Interviewer: We begin with a minibinder against a bacterial CsbD-like domain-containing protein.

The starting design: SEEEEEEESEELKKLLKILEEKEDKLLEQVDDFIDKIFATLKEAKKSNDKDSKKIIALIAKKIPIVIKILKKLAKIVKKVENQ

The target: MSLSDKIGNKAEELGGKAKEVTGETVGDERLADEGRADQAKAALKDGVEKVKDAVGGIVDDVAKHLKK

Predicted complex (target, then binder):
């Protein structure tokens, strides 16, 4: 299984999860400190940043290879 | 020239090796994100209050961001694999 296929499979796994979650109606977001929502926001942001960092490293290596 | 083509083939092999090594870290970070989603969703389901609904909405917002990033990366890697 190629690396591109493995990455695509993870995106499809997340897509399936997104469909389960988006069945809820999204209401107004509030900035008020409610504890659980703030902790969830921080944890989800951290996860996004870590994936973005790992992706960025791969993109940088590809760009360096193509430039040389 | 034949020497130049051999160097390009070796550079491609080196890039593919680097991508394979970084694959494990990428997949680990994606698995960690999925684990955080499940843990966060499980915690939200313990109660049916306004905080639970806000948490579900946050999950719904973050998942498409990660999917978009992964799909873009898959296209880039596939182009390298097809060269």
């Amino acid at each position: 299984m190629s690396l591109s296929d493995k990455i695509g499979n993870k995106a499809e796994e997340l897509g399936g999860k997104a469909k389960e979650v988006t069945g809820e109606t999204v209401g107004d977001e509030r900035l008020a400190d409610e504890g659980r929502a703030d902790q969830a926001k921080a944890a989800l942001k951290d996860g996004v940043e870590k994936v973005k960092d790992a992706v960025g490293g791969i993109v940088d290596d590809v760009a360096k290879h193509l430039k040389k | 020239s034949e020497e130049e083509e051999e160097e390009e083939s070796e550079e491609l092999k080196k890039l593919l090796k680097i991508l394979e090594e970084k694959e494990d870290k990428l997949l680990e970070q994606v698995d960690d994100f999925i684990d955080k989603i499940f843990a966060t969703l499980k915690e939200a389901k313990k109660s049916n209050d306004k905080d639970s609904k806000k948490i579900i909405a946050l999950i719904a917002k973050k998942i498409p961001i990660v999917i978009k990033i992964l799909k873009k990366l898959a296209k880039i890697v596939k182009k390298v694999e097809n060269q």

How does the design sit?

Designer: All structures and binding effects here are computed, with nothing measured. The binder lays two helices along the helical target. In helix 1, L15, L19, L26, V30 and F33 cover a largely hydrophobic stretch including target V48, V51, I58 and V62. In helix 2, I59 touches target V21 and L44, L70 meets target I7, and E81 hydrogen-bonds to the backbone of target L3 and S4. This is our working design, replaced only when a variant improves on it.

Interviewer: What happens with Q29I/A60L?

Designer: Predicted binding is about the same, so neither swap stays. In helix 1, I29 keeps glutamine's contact with target K50 and adds V51, while L60 in helix 2 reaches target A18. Losses elsewhere, including binder V30 against target V51, may cancel those gains.

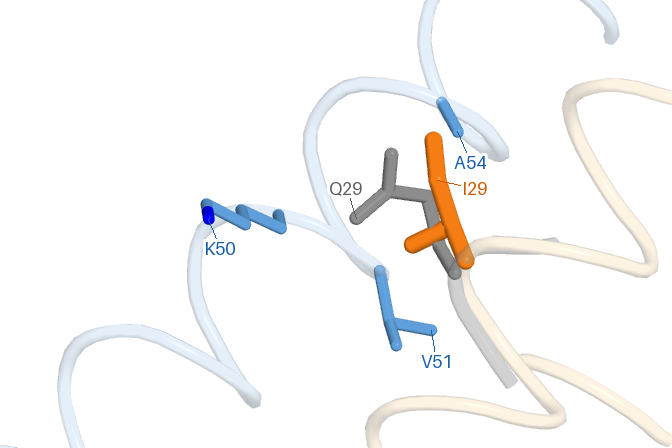
Q29I beside target K50, V51 and A54, with the old side chain gray, the new one orange and target residues blue. The close-ups each come from a single predicted structure, whose polar contacts are dashed; some don't hold up in repeat predictions, and the text doesn't count them.

Interviewer: And L27F/K71E?

Designer: This variant is predicted to bind more tightly and becomes the working design. Leucine 27 in helix 1 touches target K10, whereas phenylalanine spans K6, I7 and K10. A broad ring plausibly suits that surface of isoleucine and lysine carbon chains. In helix 2, E71 mostly gives up lysine's contact with target A11. The two effects cannot be separated.

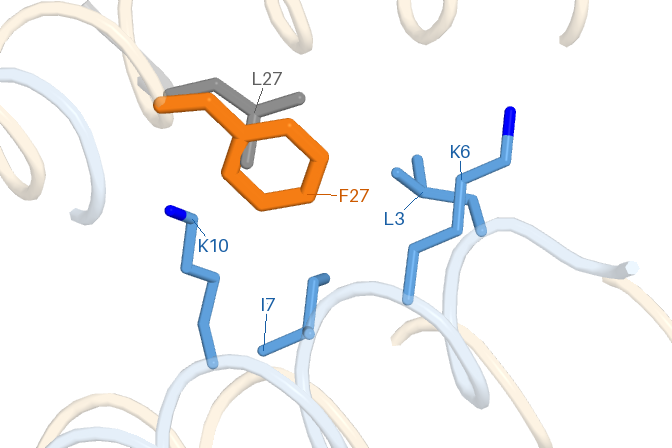
L27F with target L3, K6, I7 and K10.

Interviewer: What about E11A/F38Y/E81D?

Designer: These swaps are predicted to weaken binding. Y38 in helix 1 adds packing against target E20 and V21 and a hydrogen bond to E20. However, A11 loses a salt bridge to target K68, and D81 loses the hydrogen bonds to target L3 and S4, perhaps because aspartate is too short.

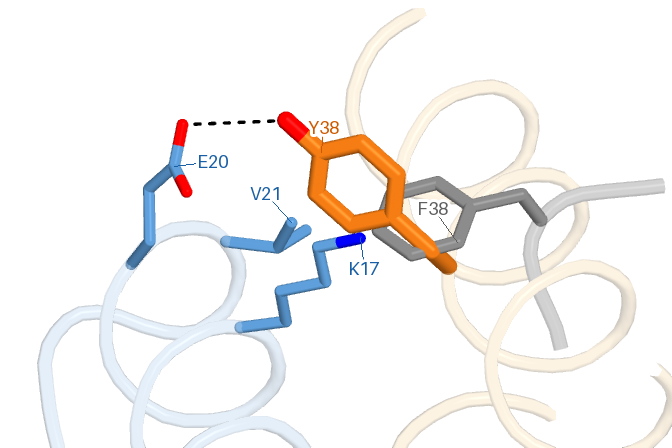
F38Y with target K17, E20 and V21.

Interviewer: How does L15F fare?

Designer: It is predicted to strengthen binding, and it is carried forward. In the working design, this leucine early in helix 1 touches only target H65. Phenylalanine covers D61 and V62 as well, so the larger side chain probably fills the site better.

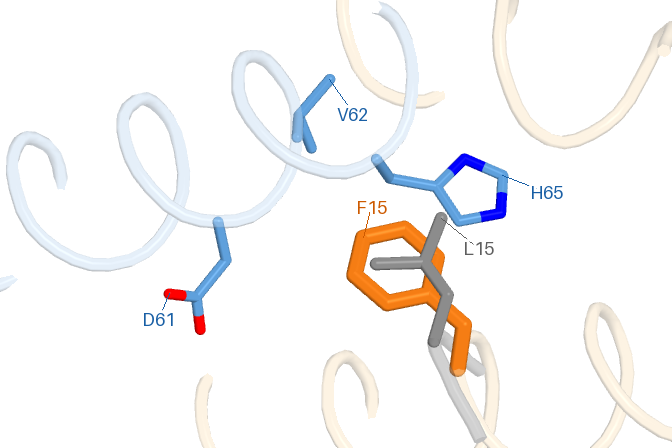
L15F with target D61, V62 and H65.

Interviewer: What does I59M/V80M do?

Designer: The variant is predicted to bind far more weakly. Both swaps lie in helix 2. M59 keeps target L44 but loses V21, while M80 touches target V62 as valine does. Flexible methionine may fit less snugly than a branched side chain at either position.

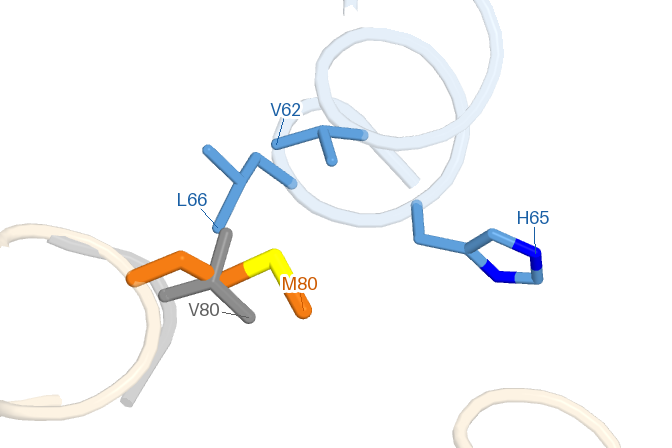
V80M with target V62, H65 and L66.

Interviewer: And I59A/I76L?

Designer: Weaker binding is predicted. Alanine at 59 loses target V21 and scarcely reaches L44. Farther along helix 2, L76 keeps target V62 and adds V59, which apparently cannot make up for the missing bulk.

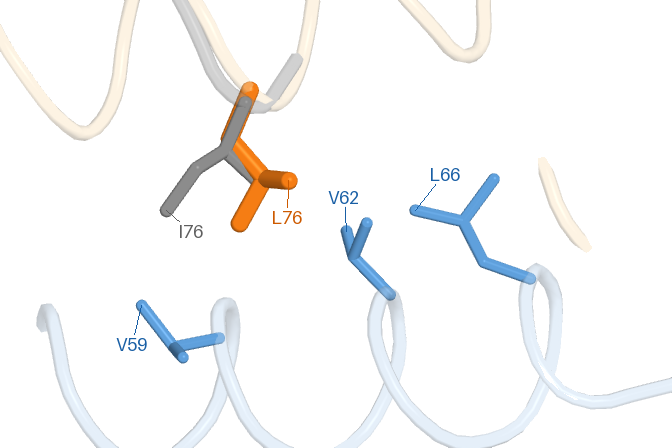
I76L with target V59, V62 and L66.

Interviewer: What comes of L41M/K45I/K78I?

Designer: Together they are predicted to weaken binding. In helix 1, M41 and I45 turn glancing contacts with target V21 and E24 into packing, while position 78 in helix 2 stays against target S4. Those contacts don't explain the decline, though binder E20 does lose target L3 and its salt bridge to target K6.

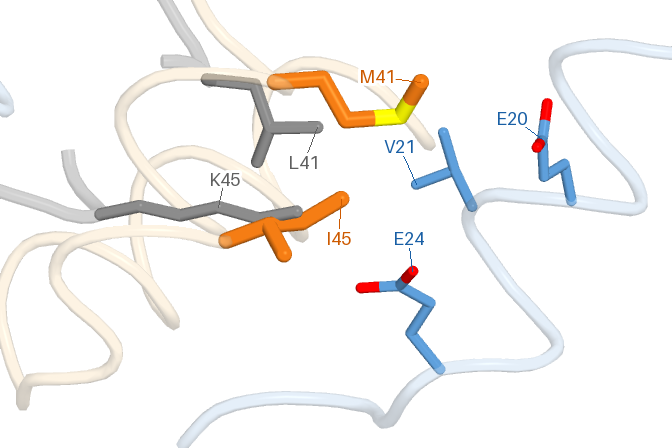
L41M and K45I with target E20, V21 and E24.

Interviewer: How about I37L/E81V?

Designer: That pair is predicted to weaken binding greatly. No reliable bound arrangement emerges, so the new contacts are unknown. Beforehand, binder I37 only grazes target V21 and L44, while E81 hydrogen-bonds to target L3 and S4. Valine's side chain cannot make those bonds, a possible cause, though I37L may contribute.

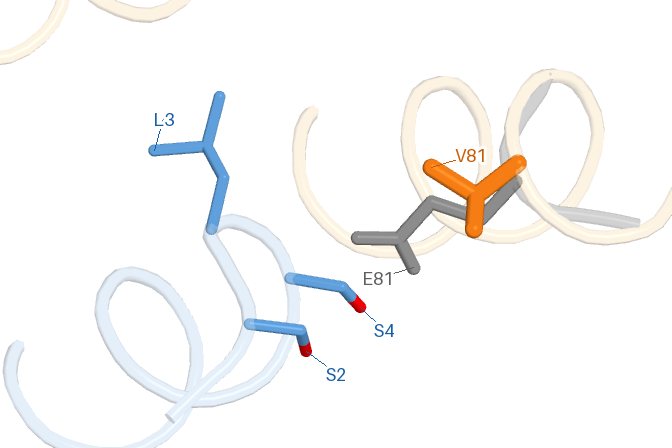
E81V with target S2, L3 and S4.

Interviewer: What does the charge reversal D51K do?

Designer: It is predicted to weaken binding. At the start of helix 2, aspartate sits near the like-charged target D33, whereas lysine forms a salt bridge with it and touches target R36. That looks favorable, so local chemistry doesn't explain the result. Distant contacts are lost, including binder E20 with target L3 and K6.

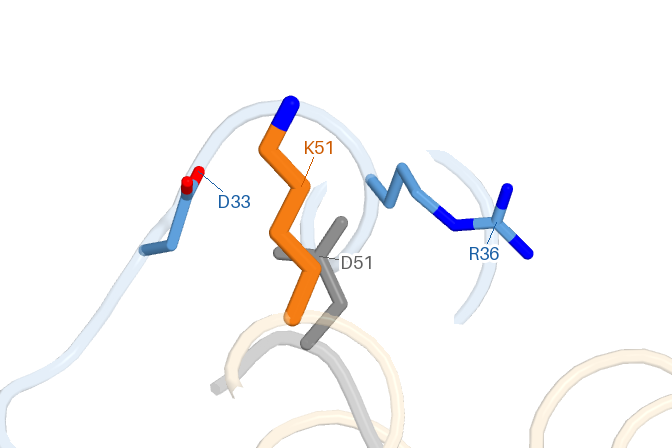
D51K with target D33 and R36.

Interviewer: And F15D/K54M?

Designer: This variant is predicted to bind more weakly. D15 retains target H65 but loses D61 and V62, while position 54 in helix 2 trades target A37 for L31. Losing the ring is a likely cost, given L15F, but the share due to K54M is unknown.

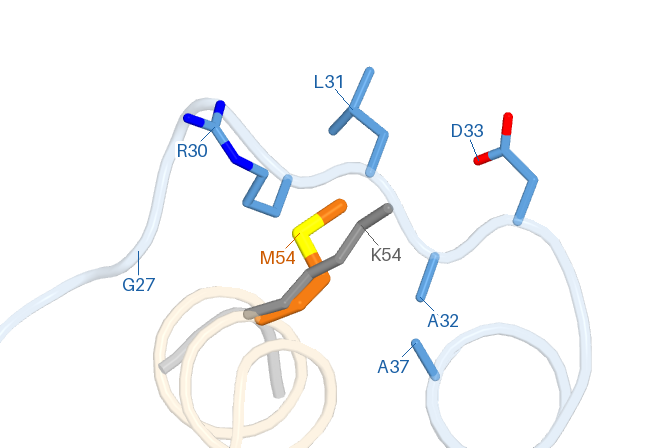
K54M with nearby target residues, including L31 and A37.

Interviewer: What about E23S?

Designer: Predicted binding hardly changes, so glutamate stays. This helix 1 residue lies against target L3 and I7, and serine keeps only L3. The long side chain seems to contribute little overall.

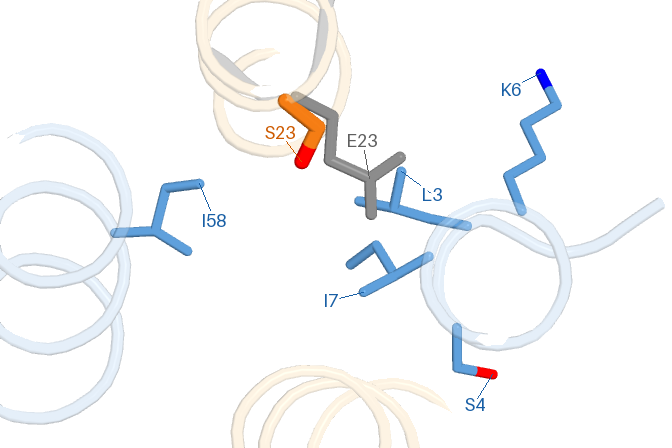
E23S with target L3, S4, K6, I7 and I58.

Interviewer: What happens with Q29I/I37A/D49S?

Designer: The variant is predicted to bind more tightly, and all three swaps enter the working design. I29 rests against target K50 and V51, which glutamine only brushes here. A37 has little contact with target L44, and S49 in the loop just reaches target R36, where aspartate has no stable partner. Nearby, binder F33 gains target L44, and binder D51 hydrogen-bonds to the backbone of target R36. Q29I also appears in an earlier neutral pair, so the credit belongs to the combination.

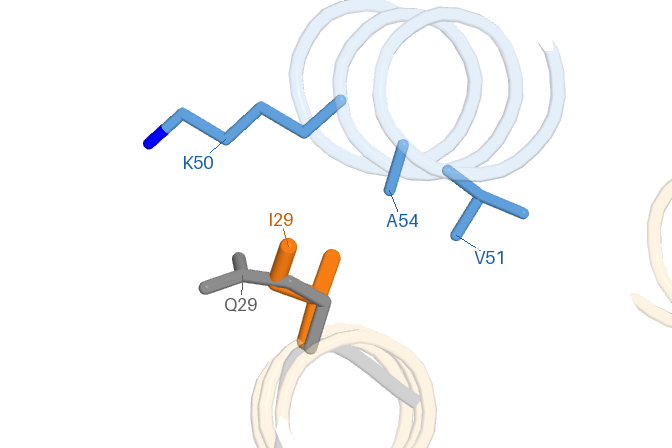
Q29I with target K50, V51 and A54.

Interviewer: How does K53V/L58M/E81N fare?

Designer: Much weaker binding is predicted. Along helix 2, position 53 moves from target V26 to E29, and M58 adds target A37 and A40 to K41. N81, however, loses its hold on target S2, L3 and S4. Glutamate's charge and reach may suit the exposed backbone amides where that target helix begins, although this variant doesn't isolate the effect.

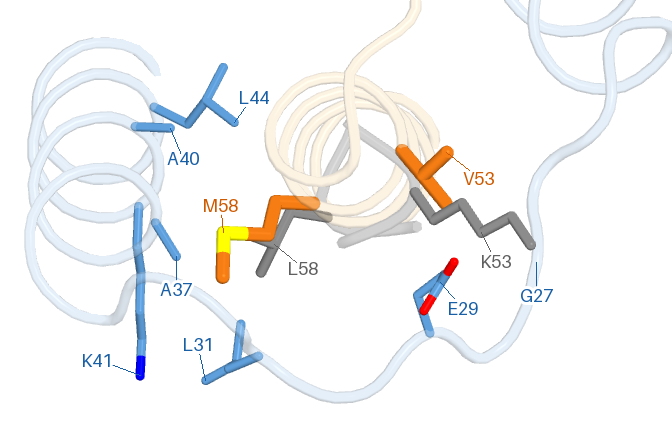
L58M and K53V with nearby target residues, including E29, A37, A40 and K41.

Interviewer: And E2L/I34R/F38I?

Designer: These helix 1 swaps are predicted to weaken binding. Position 2 has no lasting contact either way. R34 keeps target L14, loses K17 and forms a salt bridge with E13, but also brings positive charge near target K10. I38 exchanges target E20 for A18. Repulsion or the loss of the ring could be responsible.

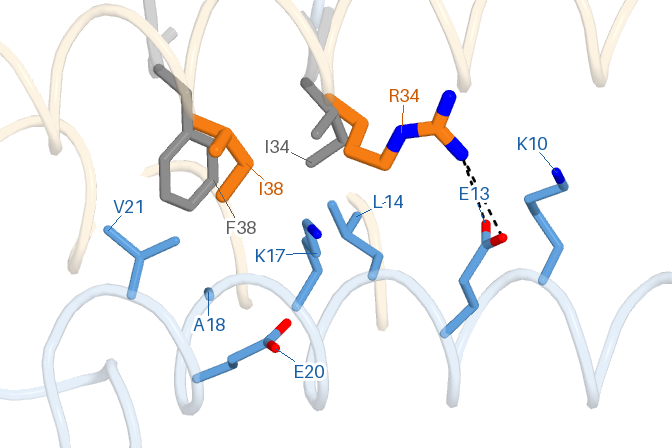
F38I and I34R with target K10, E13, L14, K17, A18, E20 and V21.

Interviewer: What does I59T do?

Designer: On its own, it is predicted to weaken binding sharply. Threonine keeps target L44 but loses V21. It is branched like isoleucine, yet smaller and polar. Taken with the methionine and alanine variants, this suggests the site needs both hydrophobic bulk and a particular shape.

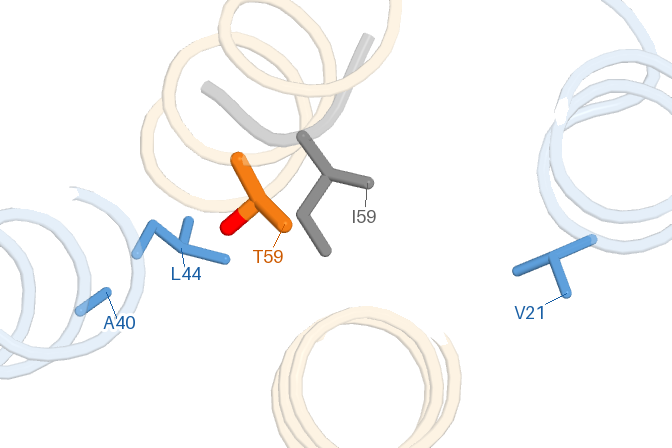
I59T with target V21, A40 and L44.

Interviewer: What about E23K/S52N/L70I?

Designer: The variant is predicted to bind more weakly. K23 still touches target L3 and I7 but puts a positive charge beside target K6. In helix 2, N52 loses target V26, and I70 keeps target I7 and A11 while losing K10. Any of these could contribute.

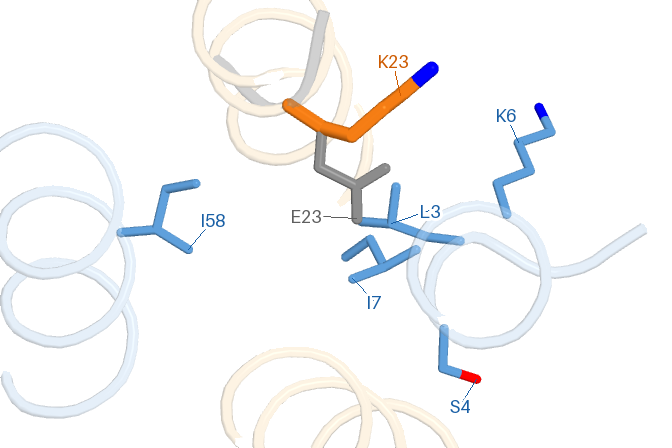
E23K with target L3, S4, K6, I7 and I58.

Interviewer: How about F27H/L58G?

Designer: The pair is predicted to weaken binding severely. Histidine retains target K6 but loses I7 and K10. Glycine gives up leucine's packing against target K41 and may also destabilize helix 2. Both remove hydrophobic surface, so neither can be singled out.

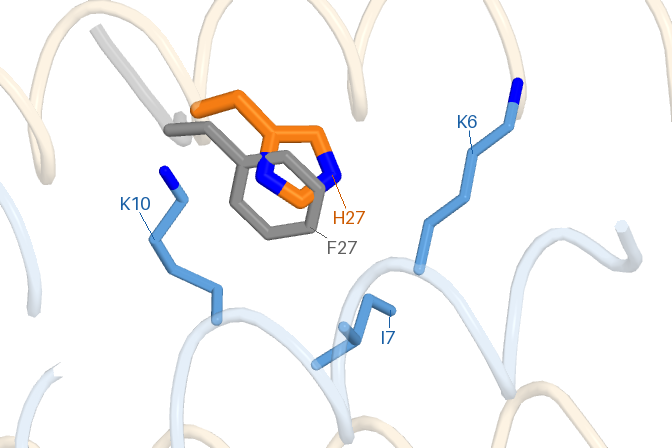
F27H with target K6, I7 and K10.

Interviewer: And E23S on the current working design?

Designer: Predicted binding is again essentially unchanged, and the swap is left out. Glutamate's packing against target L3 and I7 fades to a light touch with serine, supporting the idea that it is dispensable.

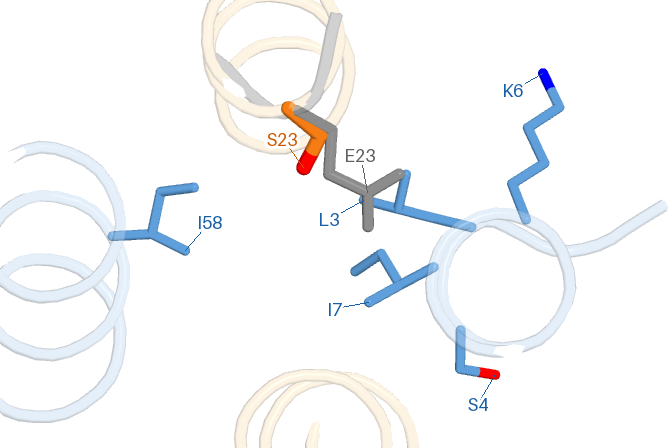
E23S with target L3, S4, K6, I7 and I58.

Interviewer: Which design comes out best overall?

Designer: The one carrying L15F/L27F/Q29I/I37A/D49S/K71E. It is predicted to bind far more tightly than the start, and its interface is modelled with confidence.

Its sequence: SEEEEEEESEELKKFLKILEEKEDKLFEIVDDFIDKAFATLKEAKKSNSKDSKKIIALIAKKIPIVIKILEKLAKIVKKVENQ

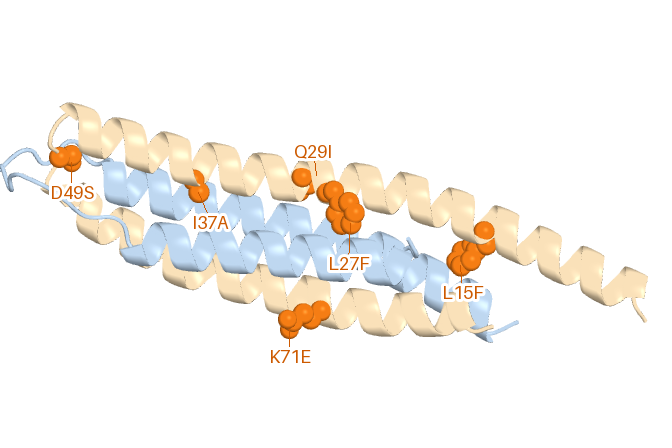
The final complex, with the target pale blue, the binder pale orange and side chains that differ from the start as orange spheres.

Interviewer: What does this target want from a binder?

Designer: The predictions favor a long hydrophobic face across both helices, with phenylalanine at 15 against target D61, V62 and H65, and isoleucine at 59 between target V21 and L44. Single swaps support both choices. Combined swaps suggest phenylalanine at 27 over target K6, I7 and K10, isoleucine at 29 against target K50 and V51, leucine at 58 beside target K41, and glutamate at 81 for the backbone of target L3 and S4. Position 23 tolerates serine.

The predictions disfavor threonine at 59 and lysine at 51, despite the salt bridge that lysine offers. Less directly, they argue against shrinking the aromatic side chains, replacing binder E81, or placing positive charge beside target K6 and K10.